The target is a BON domain-containing protein from Betaproteobacteria. Its site is a largely helical surface that mixes charged side chains with small nonpolar patches.

Target sequence: MQTACAPLIIGGAAVTAVALTEDRRSTGIFIDDEAIENRATLRAKTRFGSTIHLNVTSYNRHVLLSGEVPDEATKLAVEEEVRGSGNIAKIHNELVVGPNASLLSVSNDTRVTGVVKTRFLEANRFQANHVKVVTEAGTVYLLGIVKRSEADAAAQLASTTSGVRRVVKLFEYID

Starting minibinder, 75 residues: MELPERVRRELRRFGFSDEAARRVYEEARDNPDEKEGLRDAVVFLYIESGGDERRFDRNMFAIYRFIRRLFEELR

Structure prediction before any mutation:
């Protein structure tokens, strides 16, 4: 009962606490996001192979494309391949033209993501798992369904993290 | 040996190896800067997860609370 009943409890504090702790995506959308990520990644890597470095992130069917491609034509071709991979609401094509990232750069991006997530937990000004964090070459992308105050807090925490060059807010707002 | 069974079991429950759990325990035991050590331990576990968003994000509050309490207990 206790593990399952929190979303169903109607009452002031209990309803508010449940809303603050739960993923703001429906379960169906969460499954769609995973399918989009997997299908798009597979299709793009099958077509373009090792000539690209691609990360596909989908949140509420808003898709972020990050990484490196060899030229502008390839950047557009990757976007078109991804657009065909599912029920996508929006694409943010943040691919850059340039050489693929080094293993050092990728390792550093993972560390930066970890620090940003930990700072969200430490600050406790919003539920950390309401904000998806993607770091690519020192740019931090923030996705989520959030209040504007939560977006501002997340962006401030990310922008003040060592190793972050730029923060890009890709939120959808509930207020 | 030196890794308390409670620490091993709890971190194993989150999907972390005994070696990762030992590293976190040693950090909690040995780092005189509790705040820095806590951040470093949580970041280390995120890296150890391979950036596994599903497993880490789902458990991140529980992981953070456990590690914070571990640091507090060892002071």
């Amino acid at each position: 009962m206790q593990t399952a009943c929190a979303p169903l409890i109607i009452g002031g504090a209990a309803v508010t606490a449940v809303a603050l702790t739960e993923d703001r995506r429906s379960t169906g959308i969460f499954i769609d996001d995973e399918a989009i990520e997997n299908r798009a990644t597979l299709r793009a890597k099958t077509r373009f192979g090792s000539t690209i470095h691609l990360n596909v992130t989908s949140y509420n069917r808003h898709v972020l494309l990050s990484g490196e491609v060899p030229d502008e034509a390839t950047k557009l071709a990757v976007e078109e391949e991804v657009r065909g991979s599912g029920n996508i609401a929006k694409i943010h094509n943040e691919l850059v033209v340039g050489p693929n990232a080094s293993l050092l750069s990728v390792s550093n991006d993972t560390r930066v993501t970890g620090v940003v997530k930990t700072r969200f937990l430490e600050a406790n000004r919003f539920q950390a798992n309401h904000v998806k964090v993607v770091t690519e070459a020192g740019t931090v992308y923030l996705l989520g369904i959030v209040k504007r105050s939560e977006a501002d807090a997340a962006a401030q925490l990310a922008s003040t993290t060592s190793g972050v060059r730029r923060v890009v807010k890709l939120f959808e707002y509930i207020d | 040996m030196e890794l308390p069974e409670r620490v091993r079991r709890e971190l194993r429950r989150f999907g972390f190896s005994d070696e990762a759990a030992r590293r976190v325990y040693e950090e909690a035991r040995d780092n005189p800067d509790e705040k820095e050590g806590l951040r470093d331990a949580v970041v280390f576990l995120y890296i150890e997860s391979g950036g596994d968003e599903r497993r880490f994000d789902r458990n991140m509050f529980a992981i953070y609370r456990f590690i914070r309490r571990l640091f507090e207990e060892l002071r």

A model supplies every structure and binding outcome here; none is measured. The binder's helix 3 starts along the target helix spanning T110 to E122, while its helix 4 reaches target K117, L121 and A128. Each step alters the parent, the best design so far, and its swaps carry forward only if the variant improves on it.

## Step 1: K35H and E53W

Q: My budget covers only variants predicted to improve binding. Does K35H with E53W qualify?

A: It doesn't; predicted binding goes down. On binder helix 4, E53 forms a salt bridge with target K117, whereas tryptophan rests against target K132. Position 35, on helix 3, only grazes target E122 either way. The lost charge pair is the likelier cause, though neither swap is tested alone.

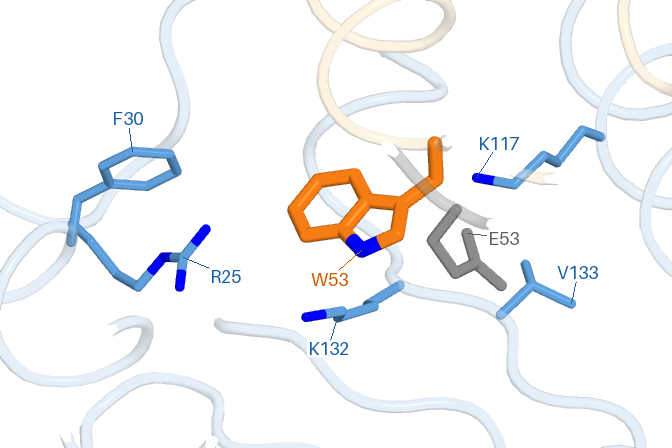
E53W beside target K117 and K132, with the old side chain gray, the new one orange and target residues blue. Dashes in these pictures mark polar contacts in a single prediction; the text follows the consensus of the predictions, so the two can differ.

## Step 2: M60L

Q: Up, down, or flat: predicted binding after M60L?

A: Down. M60, on binder helix 4, lies against target L121 and A128. Leucine keeps only L121, and the neighboring binder F61 loses target L121 and Q127. Both side chains are hydrophobic, so methionine's longer, unbranched shape may be what matters.

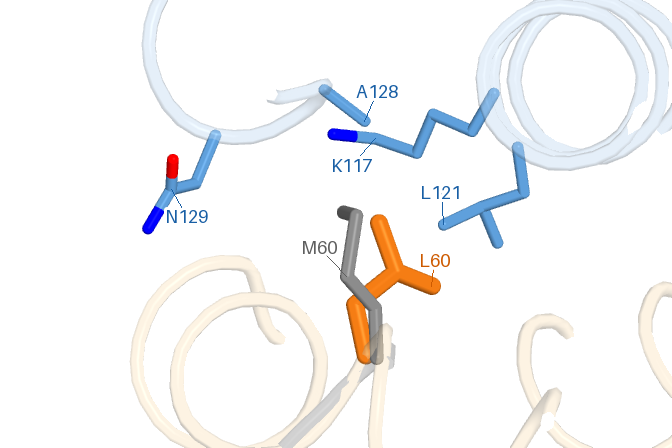
M60L near target L121 and A128.

## Step 3: I47N and D57E

Q: Could I47N with D57E give the binder a tighter hold?

A: No, the modelled hold is far looser. In the parent, I47 on helix 3 leans on target R111, and D57 on helix 4 pairs with target K117. The variant cannot be placed reliably, so it offers no contacts to interpret. Asparagine may spoil the packing, or the longer glutamate may misplace its charge.

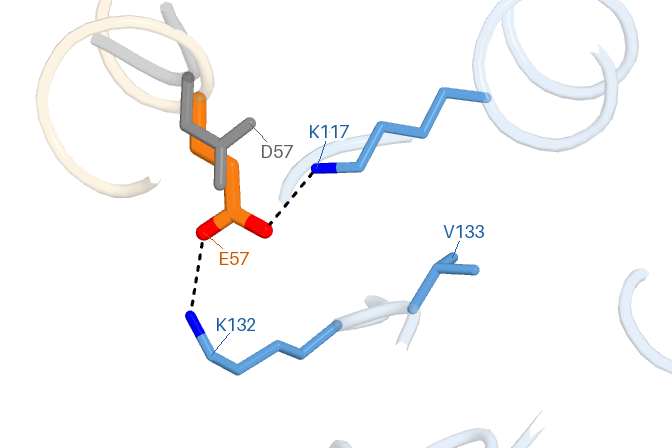
D57E near target K117 and K132.

## Step 4: V43Y and F61N

Q: Would ordering V43Y with F61N give me a better binder than I have now?

A: No, a worse one is predicted. On binder helix 3, V43 touches target V115, while the bulkier tyrosine meets R111 and G114 instead. At binder position 61, packing against target L121, Q127 and A128 gives way to hydrogen bonds with Q127 and N129. The new contacts may not repay the lost nonpolar ones, but either swap could be responsible.

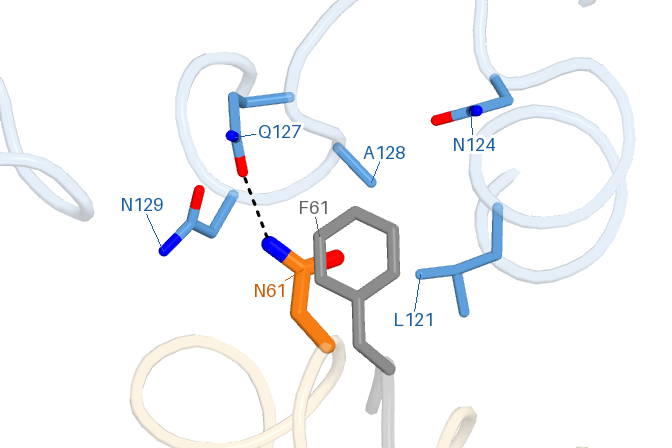
F61N near target L121, Q127 and N129.

## Step 5: R39H and V43N

Q: Is R39H with V43N harmful or helpful to the complex?

A: Very harmful, by prediction. The parent's R39, on helix 3, lies against target T118 and forms a salt bridge with E122, despite the target's positive R119 nearby. No dependable arrangement emerges for the variant. Shorter, mostly neutral histidine would probably forfeit that bridge, and asparagine would put a polar amide beside target V115.

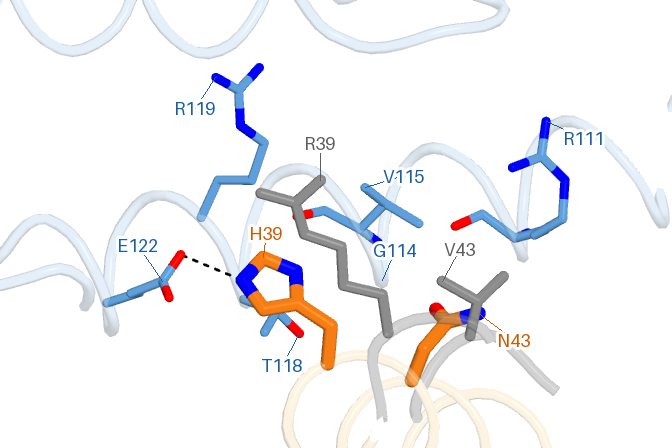
R39H and V43N near target V115, T118 and E122.

## Step 6: K35R and R39F

Q: If I can pay only for predicted gains, does K35R with R39F make the cut?

A: It doesn't; computed binding falls steeply, and the binder's placement is again uncertain. Phenylalanine cannot replace R39's salt bridge to target E122, and arginine at binder position 35, previously a marginal contact, brings no rescue. Steps 5 and 6 both remove R39, which suggests its importance without isolating it.

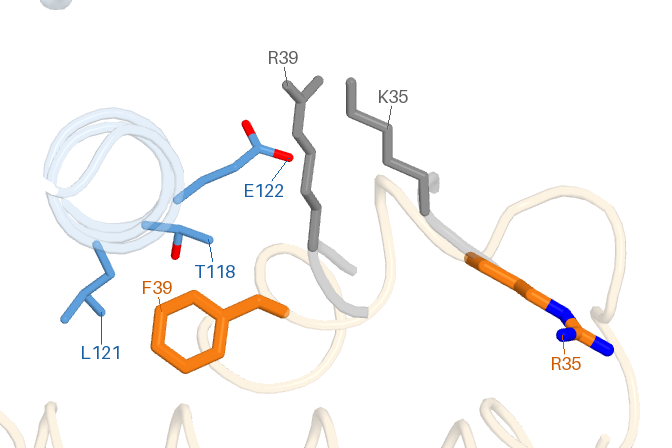
R39F and K35R, laid onto the parent's pose, near target T118, L121 and E122.

## Step 7: M60E

Q: Does modelled binding go up, go down, or stay flat after M60E?

A: It goes down. Glutamate retains methionine's contacts with target L121 and A128, adding a salt bridge to K117 and a hydrogen bond to the N129 backbone. Although binder F61 loses target Q127, the contacts do not readily explain the decline. Partly burying a charge may cost more than the new bonds return.

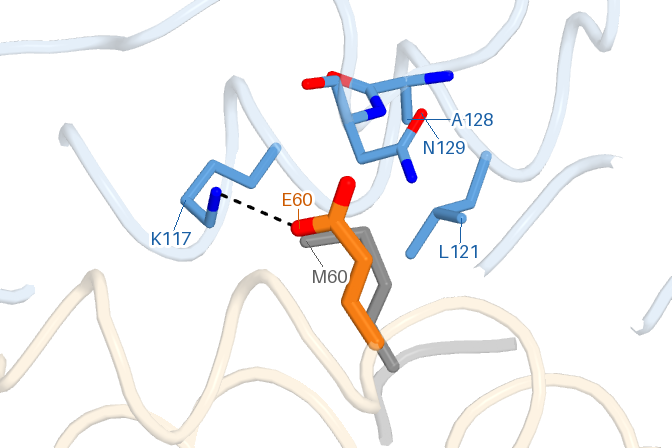
M60E near target K117, L121, A128 and N129.

## Step 8: K35Q and E53H

Q: Could K35Q with E53H tighten the binder's grip?

A: No, the predicted grip is looser, and the binder shifts on the target. Q35 has no stable partner, and H53 exchanges the salt bridge with target K117 for packing against K132. As in step 1, the result suggests that an acid suits these lysines better than a ring does, although position 35 changes both times.

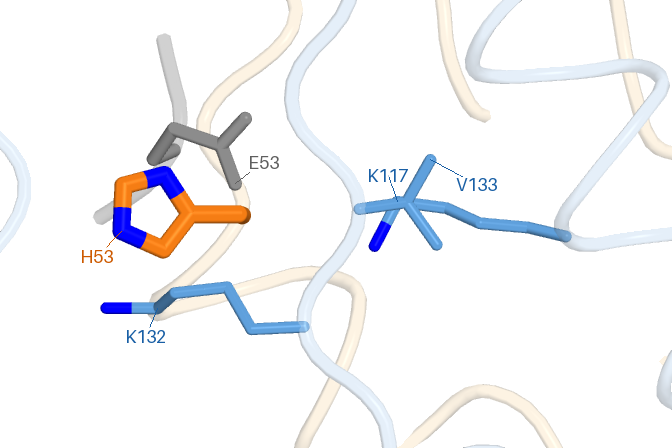
E53H near target K117 and K132.

## Step 9: I47M and M60E

Q: Would I get a better binder by ordering I47M with M60E?

A: No, it is expected to be worse. Binder M47 keeps target R111 and adds T110. Binder E60 pairs with target K117 but lacks methionine's packing on L121 and A128. Since M60E is unfavorable alone, it could account for this result, leaving the effect of I47M unresolved.

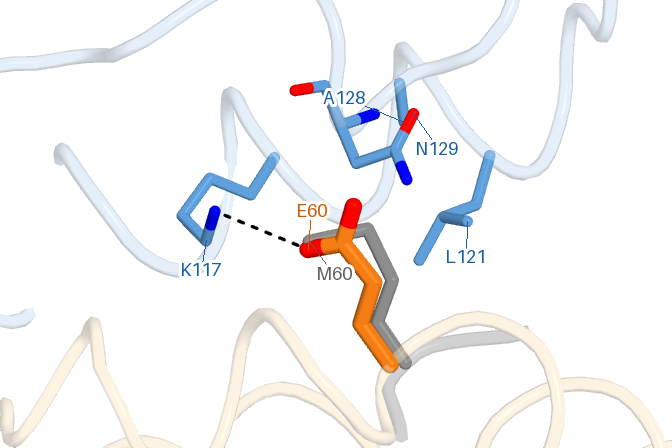
M60E beside target K117, L121 and A128.

## Step 10: M60I

Q: Does M60I help or harm the complex?

A: It harms the modelled complex. Isoleucine keeps target L121 and touches K117, but loses A128, just as leucine does. Together, the swaps at binder position 60 suggest a preference for a side chain that is long, flexible and uncharged.

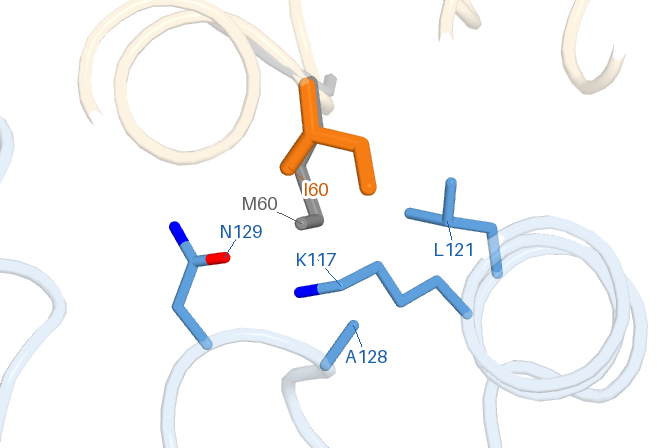
M60I near target K117, L121 and A128.

## Step 11: Y46H

Q: I can afford only variants expected to bind better. Does Y46H qualify?

A: It qualifies; predicted binding goes up, and this becomes the parent. On binder helix 3, Y46 covers target T110, T113, G114 and K117. Histidine still packs against T113, G114 and K117, while hydrogen bonding to K117 and the T110 backbone. Its smaller ring plausibly brings polar atoms to better positions. Binder F56 also gains contact with target K117, and binder D57 adds a salt bridge to target K132.

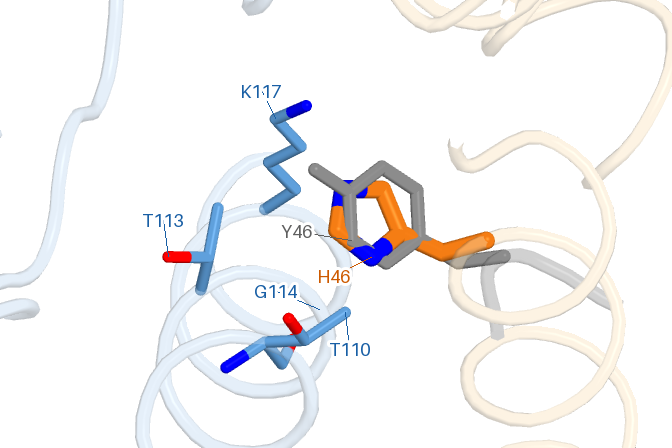
Y46H near target T110, T113, G114 and K117.

## Step 12: H46T and D57Q

Q: Up, down, or flat: computed binding after H46T with D57Q?

A: Far down. Binder T46 touches target T113 and G114 but loses histidine's hydrogen bonds. Neutral Q57 gives up the salt bridges to target K117 and K132, instead resting on K132 and hydrogen bonding to the V131 backbone. The binder also shifts, rearranging other helix 4 contacts. Both swaps withdraw from target K117, a plausible shared cause.

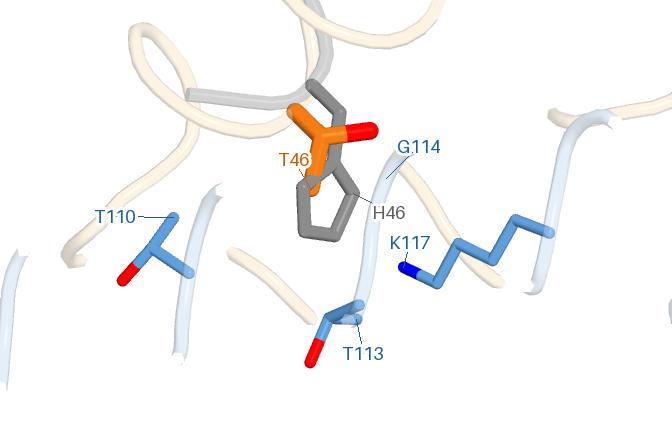
H46T near target T113, G114 and K117.

## Step 13: R6Y

Q: Could R6Y give the binder a firmer hold?

A: No, the predicted hold stays similar. Position 6 sits on binder helix 1, where neither arginine nor tyrosine makes lasting contact with the target, which probably explains the indifference. The parent keeps R6.

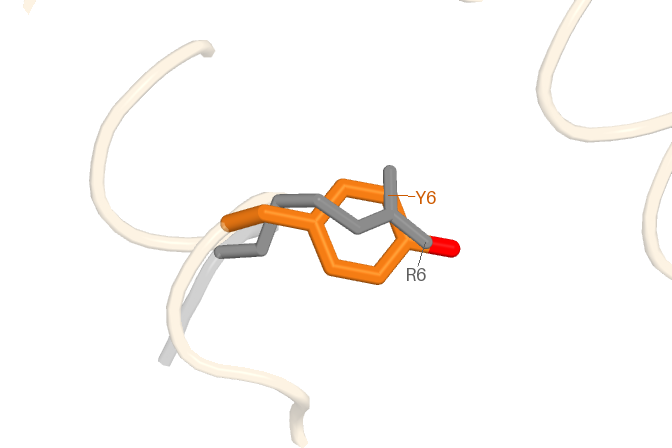
R6Y, with no target residue near enough to draw.

## Step 14: E10R and F61Q

Q: Would ordering E10R with F61Q give me a better binder?

A: Yes, a better one is predicted, and both swaps carry forward. Position 10, on binder helix 1, has no consistent target contact before or after. In this parent F61 packs only against target L121; glutamine preserves that, and binder M60 gains target K117. Glutamine's extra carbon may help it reach L121 where asparagine in step 4 does not. Still, these small contact changes neither explain the gain nor assign it to one swap.

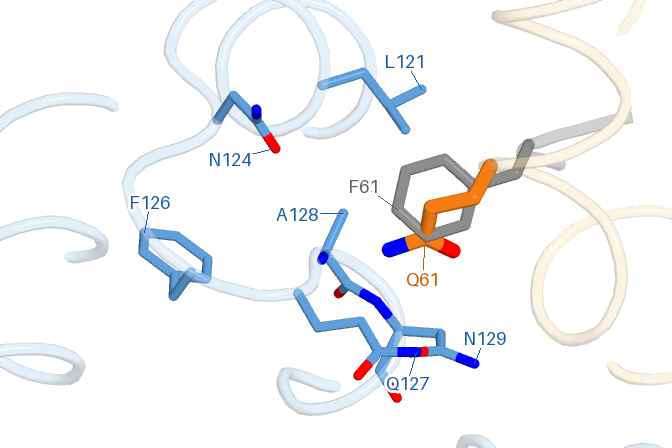
F61Q near target L121, Q127 and A128.

## Step 15: V42M and I47E

Q: Is V42M with I47E harmful or helpful to the complex?

A: Helpful, by prediction, and both swaps are kept. On binder helix 3, M42 rests on target T118 as valine does, while E47 turns packing against target R111 into a salt bridge. Other bridges change partners: binder E53 moves from target K132 back to K117, and binder R54 from target E34 to E37, approaching the target's like-charged R25. The new pair with R111 is an appealing explanation, but V42M may contribute too.

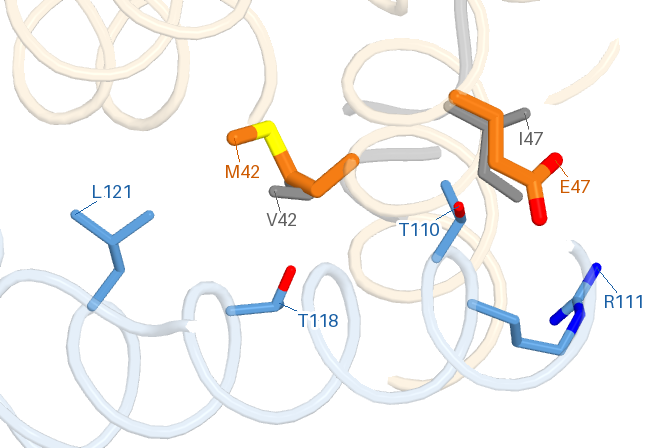
V42M and I47E near target R111 and T118.

## What the target favors

The best design comes from step 15 and carries E10R, V42M, Y46H, I47E and F61Q. It is predicted to bind far better than the start, with a confidently modelled interface.

Final sequence: MELPERVRRRLRRFGFSDEAARRVYEEARDNPDEKEGLRDAMVFLHEESGGDERRFDRNMQAIYRFIRRLFEELR

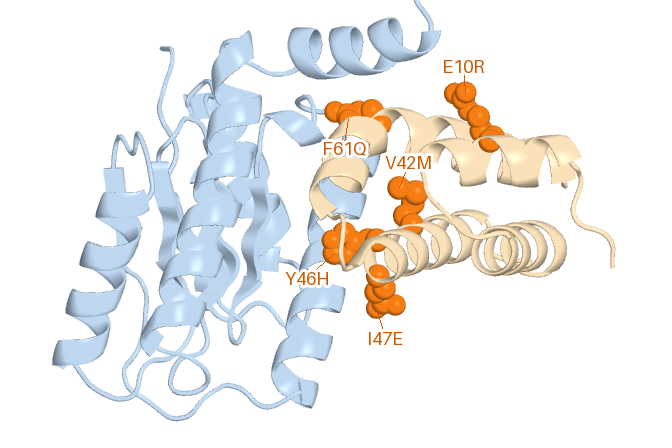
The final complex, with the target pale blue, the binder pale orange and side chains changed from the start as orange spheres.

The predictions favor complementary charges on binder helices 3 and 4: R39 for target E122, E47 for target R111, and the acids E53 and D57 around target K117 and K132. At binder position 46 they favor histidine, which both packs and hydrogen bonds, and is the only gain traced to a single swap.

For packing, they favor a small nonpolar residue at binder position 43 against target V115, a nonpolar one at 42 against target T118, and methionine at 60 across target L121 and A128. Binder Q61 and the untested Y64 add further cover on L121.

The predictions argue most directly against branched or acidic replacements for binder M60. Less certainly, because those swaps come in pairs, they also discourage removing R39, neutralizing E53 or D57, shortening H46 to threonine, and placing tyrosine at 43 or asparagine at 43, 47 or 61.